Interviewer: The target is single-stranded DNA-binding protein from Synechococcales: MTASITLVGRAATPLAAVFYESGSVRVTFAVTINRRRFGGPSEPFFLELWGKPAQRAHDEVQLGALIGVVGDLRMQDGKPWILVDRLEVLCAPCSDAAEVA

The starting antibody Fv, numbered sequentially along each chain, is: VH: DVQLQESGPSLVKPSQTLSLTCSVTGDSITNGLWSWIRKFPGNRLEYMGYVSSSGGTVYNPSLKSRISITRDTSKNQYYLDLNSVTTEDTATYYCANGQLDYWGQGTLVTVSA VL: DIVLTQSPATLSVTPGNSVSLSCRASQSIELALHWYQQKSHESPRLLIKYAYWRESGIPSRFRGRGRGTRFRLSINSVETEDFGMYFCQQALSYPYTFGGGTKLEIK

In silico complex, binder last:
Amino acid sequence: MTASITLVGRAATPLAAVFYESGSVRVTFAVTINRRRFGGPSEPFFLELWGKPAQRAHDEVQLGALIGVVGDLRMQDGKPWILVDRLEVLCAPCSDAAEVA
Amino acid sequence: DVQLQESGPSLVKPSQTLSLTCSVTGDSITNGLWSWIRKFPGNRLEYMGYVSSSGGTVYNPSLKSRISITRDTSKNQYYLDLNSVTTEDTATYYCANGQLDYWGQGTLVTVSA
Amino acid sequence: DIVLTQSPATLSVTPGNSVSLSCRASQSIELALHWYQQKSHESPRLLIKYAYWRESGIPSRFRGRGRGTRFRLSINSVETEDFGMYFCQQALSYPYTFGGGTKLEIK
């Protein structure tokens, strides 16, 4: 049995893609969530996507993008990771905002 | 089980081209990225570049036009050519997959007159 | 290029004691940092990817932490097989770059 999870977080690494001769694609990357808006520690999760969702994520998700994720939560060696079913880009990175601040 | 193995000459004269082969078993080089890395005396590691599943390449700008990475999918091999070598190119050369979780055993190449 | 600075250059330890190795990046790399071990006459071995995730088969005494510019690799209760070189590597952008390494040696 696996637990279902929905989270919102920011891409914290580039998306690493492996393209297979079969046409399949595997994408992995890390996402962080802010458990506390006022400086609490970020919670990192390792994400894995396959197939067309992986291809779309690789094409659309930039470092720092805000994303919504639905998938199966897994635990490996005490570290959480998510086998992703759905991923949506909620906001592109705010690179211009960072320069103004 | 992915396995990579480097082969080629261990001694190259200055101004010549250093040519190495990486033989891959346990996976097809048409899957993912395939890299070359070198380690200089003194333990400095340098990422040299990769060839992708589509045959495209990305090279470290420090090597500019001296480097070429090619492949032969029928032999499941990919290759490093480094032109116009100097003694500063003496290093242990490794092949590795794109995620750098599988590495060859490394081959020492000495550039000496 | 993103510069990674590892410290200390050499760390002498008695087996059974714990150590912590440092890696600092010249700019934020978020979680895009990997740790490698290289023993004498061997190729590098990936220990930890994305700062936190141990590779399969890596003992739990190896732990990574950090985000942004400051990263650490901890080894609890060092064993004799752990002696060798340790490298950090940034995986944010090409060209990938490596730290200068920390040599872990027997005291």

Designer: Every structure and binding effect we discuss is computed, not measured.

Interviewer: Heavy S53, in CDR-H2, only grazes target F19. I'm worried S to V at position 53 might wreck binding. Should I be?

Designer: Yes, binding is predicted to worsen sharply, and the variant has no reliable pose. Valine replaces a small polar side chain with a branched, greasy one, which may not suit this loop. So faint a contact explains little.

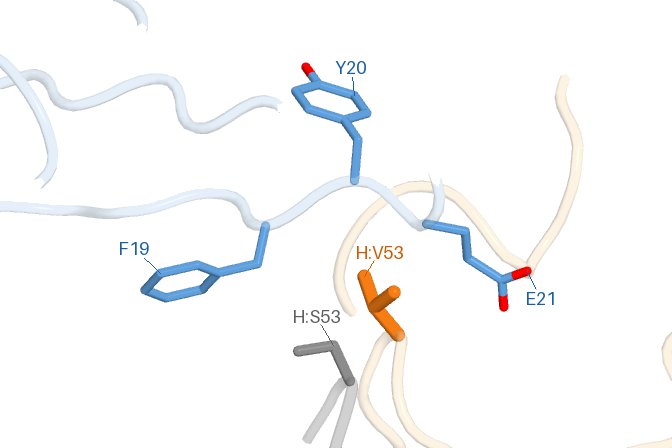
Heavy S to V at position 53, with the old side chain gray, the new one orange, and target F19, Y20 and E21 blue. Dashes in these pictures mark polar contacts in a single prediction; the description keeps to bonds found in a majority of the models.

Interviewer: Light Y50, in CDR-L2, rests against target T13, F29 and F46. Is Y to F at position 50 enhancing, neutral or detrimental?

Designer: Strongly detrimental, by prediction, with no convincing placement on the target. Phenylalanine keeps the ring and drops only the hydroxyl, so that group seems to matter, although no hydrogen bond to the target accounts for it.

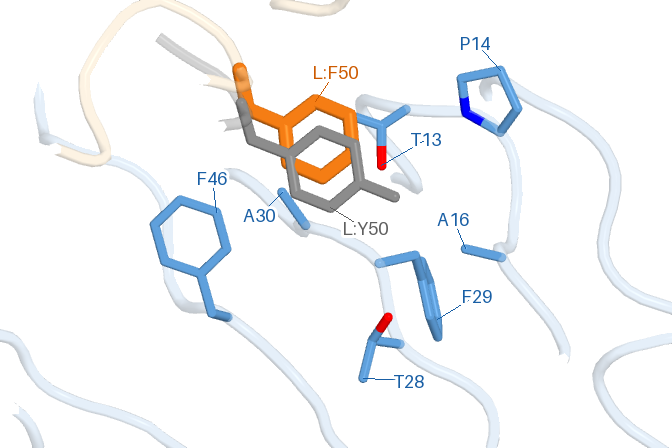
Light Y to F at position 50, with target T13, F29 and F46.

Interviewer: In the same loop, light Y52 lies against target P44. Does Y to G at position 52 reduce affinity?

Designer: Yes, predicted affinity falls steeply, and the pose becomes uncertain. Aromatic rings stack well on proline, so glycine probably removes a useful surface, and it may loosen the loop too.

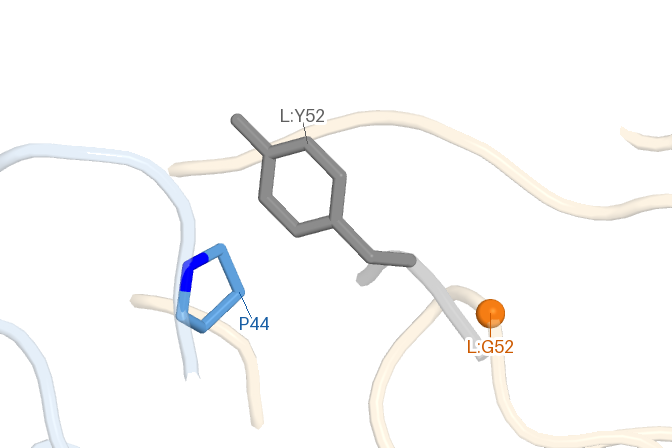
Light Y to G at position 52, with target P44.

Interviewer: Light L31, in CDR-L1, presses against target A12, and their backbones share a hydrogen bond. Should I worry about L to T at position 31?

Designer: Yes, binding is expected to be much weaker, and no trustworthy pose emerges. Threonine could in principle keep the backbone bond, but it is shorter and more polar, and may cover this patch poorly.

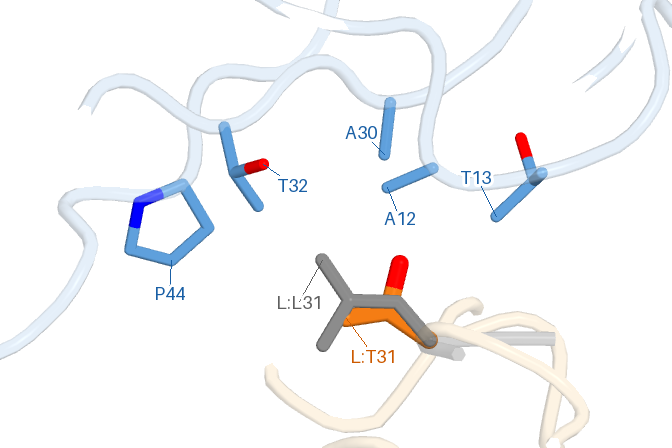
Light L to T at position 31, overlaid on the template's pose, with target A12, T13 and T32.

Interviewer: Light W53, in CDR-L2, contacts target F46 and K79. How would you classify W to F at position 53?

Designer: As enhancing, in the prediction, so this variant becomes the template, the design we build on. Light F53 leaves target K79 and lies along P44, F45 and F46, while light K49 loses its contact with target F46. The smaller ring probably fits this hydrophobic stretch of strand better.

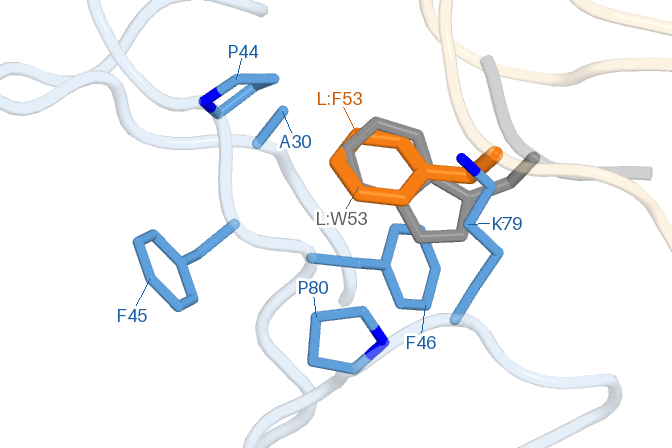
Light W to F at position 53, with target P44, F45, F46 and K79.

Interviewer: Light A32, in CDR-L1, sits against target T13. Does A to I at position 32 lower affinity?

Designer: Yes, computed affinity drops far below the template's, and the variant cannot be placed with confidence. A space that suits alanine's methyl group may be too tight for branched isoleucine.

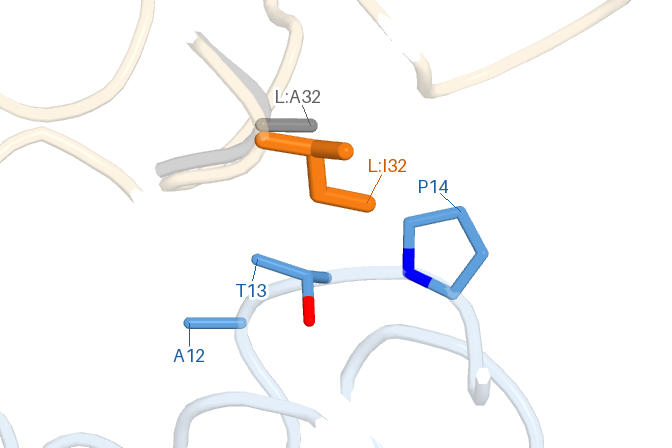
Light A to I at position 32, overlaid on the template's pose, with target A12, T13 and P14.

Interviewer: Heavy L33, in CDR-H1, makes no consistent contact with the target. Could L to Q at position 33 spoil binding?

Designer: Yes, it is predicted to do serious harm, leaving no dependable pose. Target contacts don't explain that. Leucine may support the antibody's own packing in a way that polar glutamine cannot.

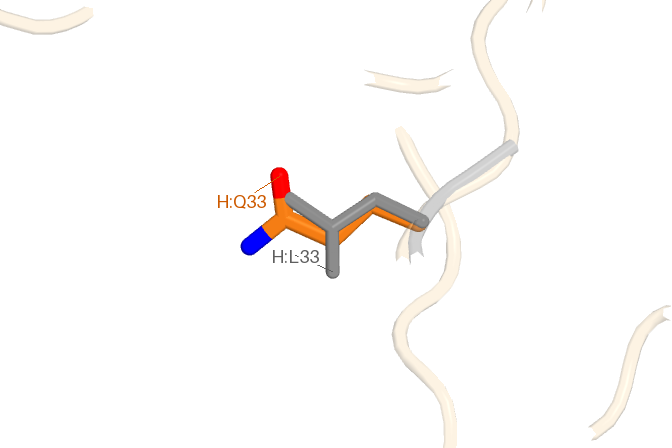
Heavy L to Q at position 33, overlaid on the template's pose.

Interviewer: Light I29, in CDR-L1, just brushes target A12. Is I to L at position 29 enhancing, neutral or detrimental?

Designer: It is predicted to be enhancing, and it joins light F53 in the template. Leucine still only brushes target A12, and light R54 loses its hydrogen bond to the backbone of target D77, so the contacts don't account for the gain. Perhaps leucine's shape settles the loop better.

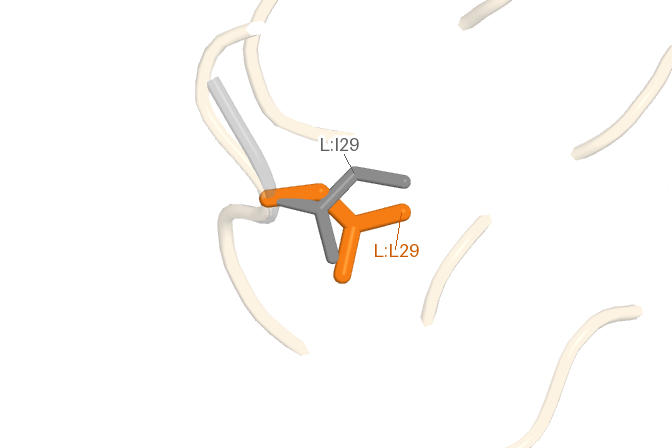
Light I to L at position 29.

Interviewer: Heavy G32, in CDR-H1, is hydrogen bonded to target F19, backbone to backbone. Does G to F at position 32 reduce affinity?

Designer: Yes, modelled affinity decreases greatly. The ring meets target V18, light F53 gains contact with target K79, and light R54 regains its bond to target D77, but the backbone bond to target F19 disappears. A side chain here probably keeps the two backbones apart.

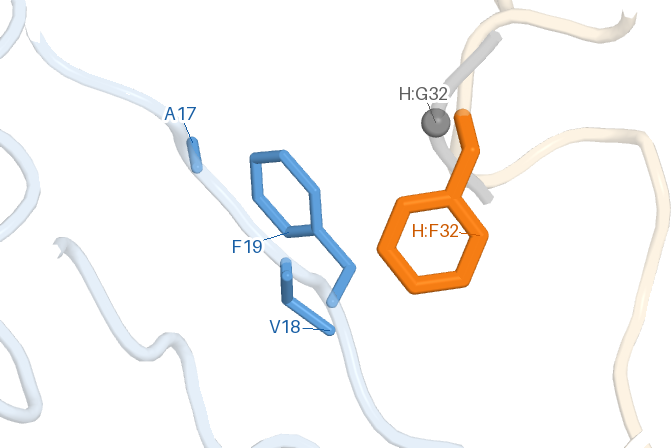
Heavy G to F at position 32, with the template overlaid on the new pose beside target A17, V18 and F19.

Interviewer: Heavy L33 still has no lasting target contact. Should I be wary of L to Q at position 33 on the current template?

Designer: Yes, predicted binding is again far worse, with no clear pose. Having light L29 doesn't rescue the change, which fits a structural role for heavy L33.

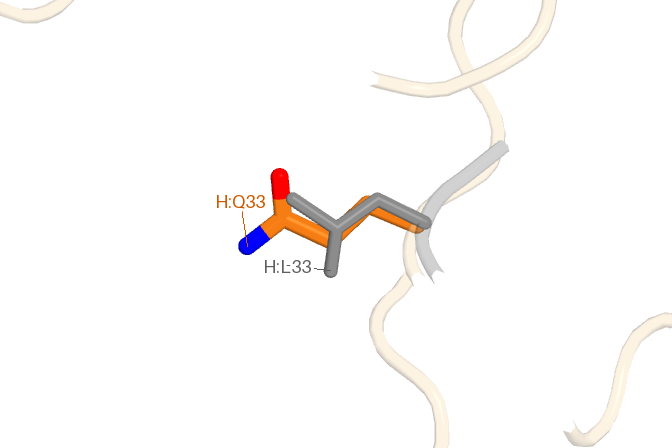
Heavy L to Q at position 33, superimposed on the template's pose.

Interviewer: Heavy V58, in CDR-H2, also lacks a regular partner on the target. How do you classify V to N at position 58?

Designer: Neutral, as computed, so the template keeps valine. Asparagine finds no steady partner either, though light R54 recovers its bond to the backbone of target D77. This position may be exposed enough to accept either residue.

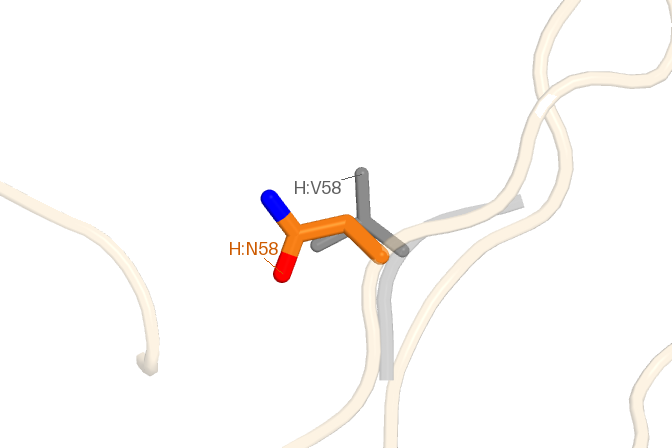
Heavy V to N at position 58.

Interviewer: Back to light A32, against target T13. Does A to T at position 32 cost affinity?

Designer: Yes, the predicted loss is large. Threonine touches both T13 and P14 on the target, but light L31 loses contact with target T32. Threonine and isoleucine both branch next to the backbone, so I suspect that bulk here, polar or not, displaces the loop.

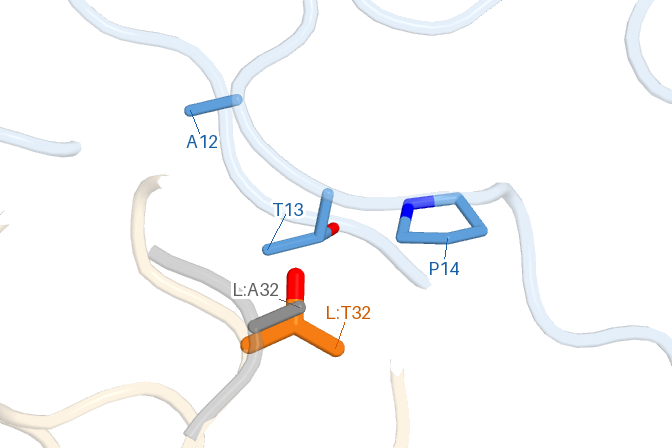
Light A to T at position 32, with target A12, T13 and P14.

Interviewer: Light L31 now nestles against target A12 and T32 and keeps its backbone bond to A12. Is L to Y at position 31 cause for concern?

Designer: Yes, binding is expected to suffer badly. Tyrosine keeps those contacts, reaches target P44 and hydrogen bonds to the backbone of target S42, while light Y52 picks up target E43. However, light E30 loses target A12, and light Y50 loses target A30. The larger ring may shift its neighbours. Since threonine also fares poorly, leucine's size and shape seem to suit this spot.

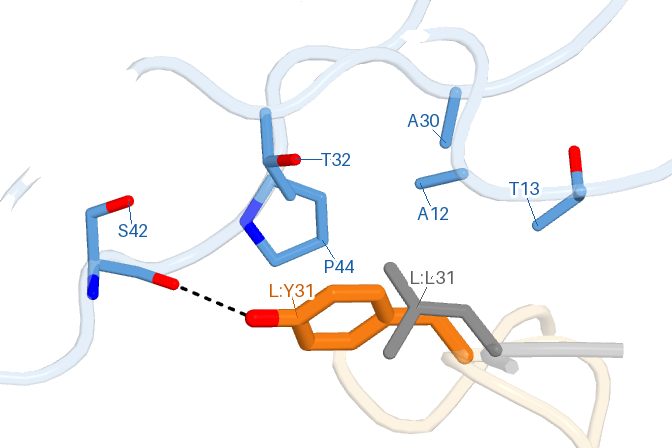
Light L to Y at position 31, with target A12, T32, S42 and P44.

Interviewer: Heavy G32 has its backbone bond to target F19. Is G to M at position 32 enhancing, neutral or detrimental?

Designer: Highly detrimental, according to the prediction. Methionine only skims target V18 and F19, and the backbone bond is lost. Light F53 gains contact with target K79, and light R54 and R67 gain hydrogen bonds to target D77 and T32 respectively, without making up for it. A flexible chain fails as the ring does, suggesting there is room only for glycine.

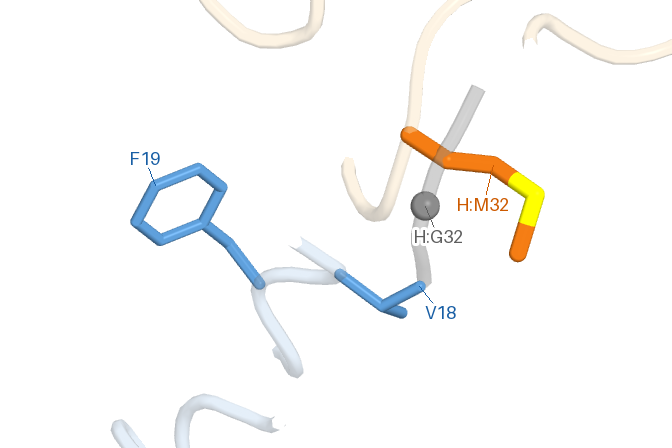
Heavy G to M at position 32, with target V18 and F19.

Interviewer: Light L29 makes only glancing contact with target A12. Does L to Q at position 29 reduce affinity?

Designer: Yes, predicted affinity drops sharply, and no credible pose remains. Isoleucine and leucine both serve here, so this side chain probably anchors the loop in the antibody's hydrophobic interior, where an amide would be costly to bury.

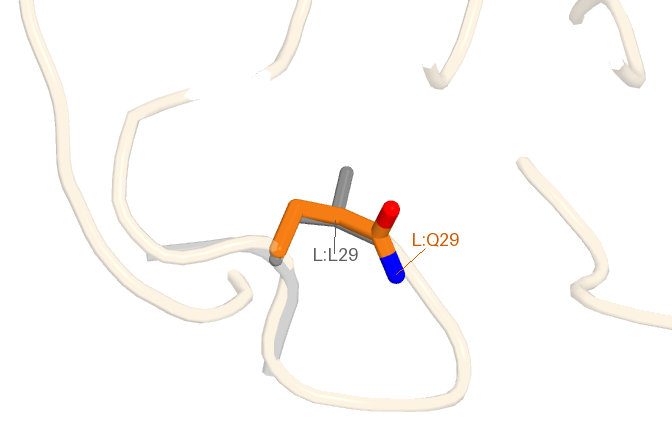
Light L to Q at position 29, overlaid on the template's pose.

Interviewer: Which design comes out best overall?

Designer: The template with two light chain changes, W to F at position 53 and I to L at position 29. It is predicted to bind far better than the start, with moderate confidence in the modelled interface. Its sequence is: VH: DVQLQESGPSLVKPSQTLSLTCSVTGDSITNGLWSWIRKFPGNRLEYMGYVSSSGGTVYNPSLKSRISITRDTSKNQYYLDLNSVTTEDTATYYCANGQLDYWGQGTLVTVSA VL: DIVLTQSPATLSVTPGNSVSLSCRASQSLELALHWYQQKSHESPRLLIKYAYFRESGIPSRFRGRGRGTRFRLSINSVETEDFGMYFCQQALSYPYTFGGGTKLEIK

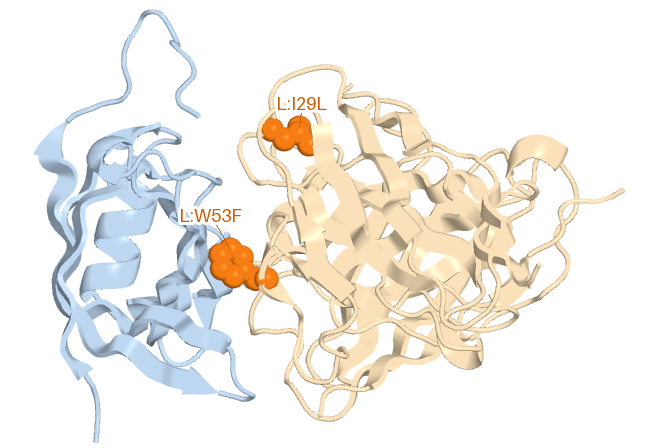
The whole final complex, with the target pale blue, the binder pale orange, and light L29 and F53 as orange spheres.

Interviewer: What does this target want from a binder?

Designer: The predictions favor aromatic rings against its hydrophobic strands. That means tyrosine, hydroxyl included, at light 50 against target T13, F29, A30 and F46, tyrosine at light 52 on target P44, and phenylalanine rather than tryptophan at light 53 along target P44 to F46.

They also favor two close backbone pairings: heavy G32 with target F19, and light L31 with target A12, beside a small alanine at light 32. Around these, heavy T30 and N31 hydrogen bond to target E21, and light R54 and S56 to target K79 and D77, though no variant changes those residues. Behind the interface, leucine is preferred at light 29 and heavy 33.

The predictions argue against adding bulk at heavy 32 or light 31 and 32, shrinking light 31 to threonine, putting valine at heavy 53, or swapping the supporting leucines for glutamine. Extra contacts seem to be of little help when they displace the ones already in place.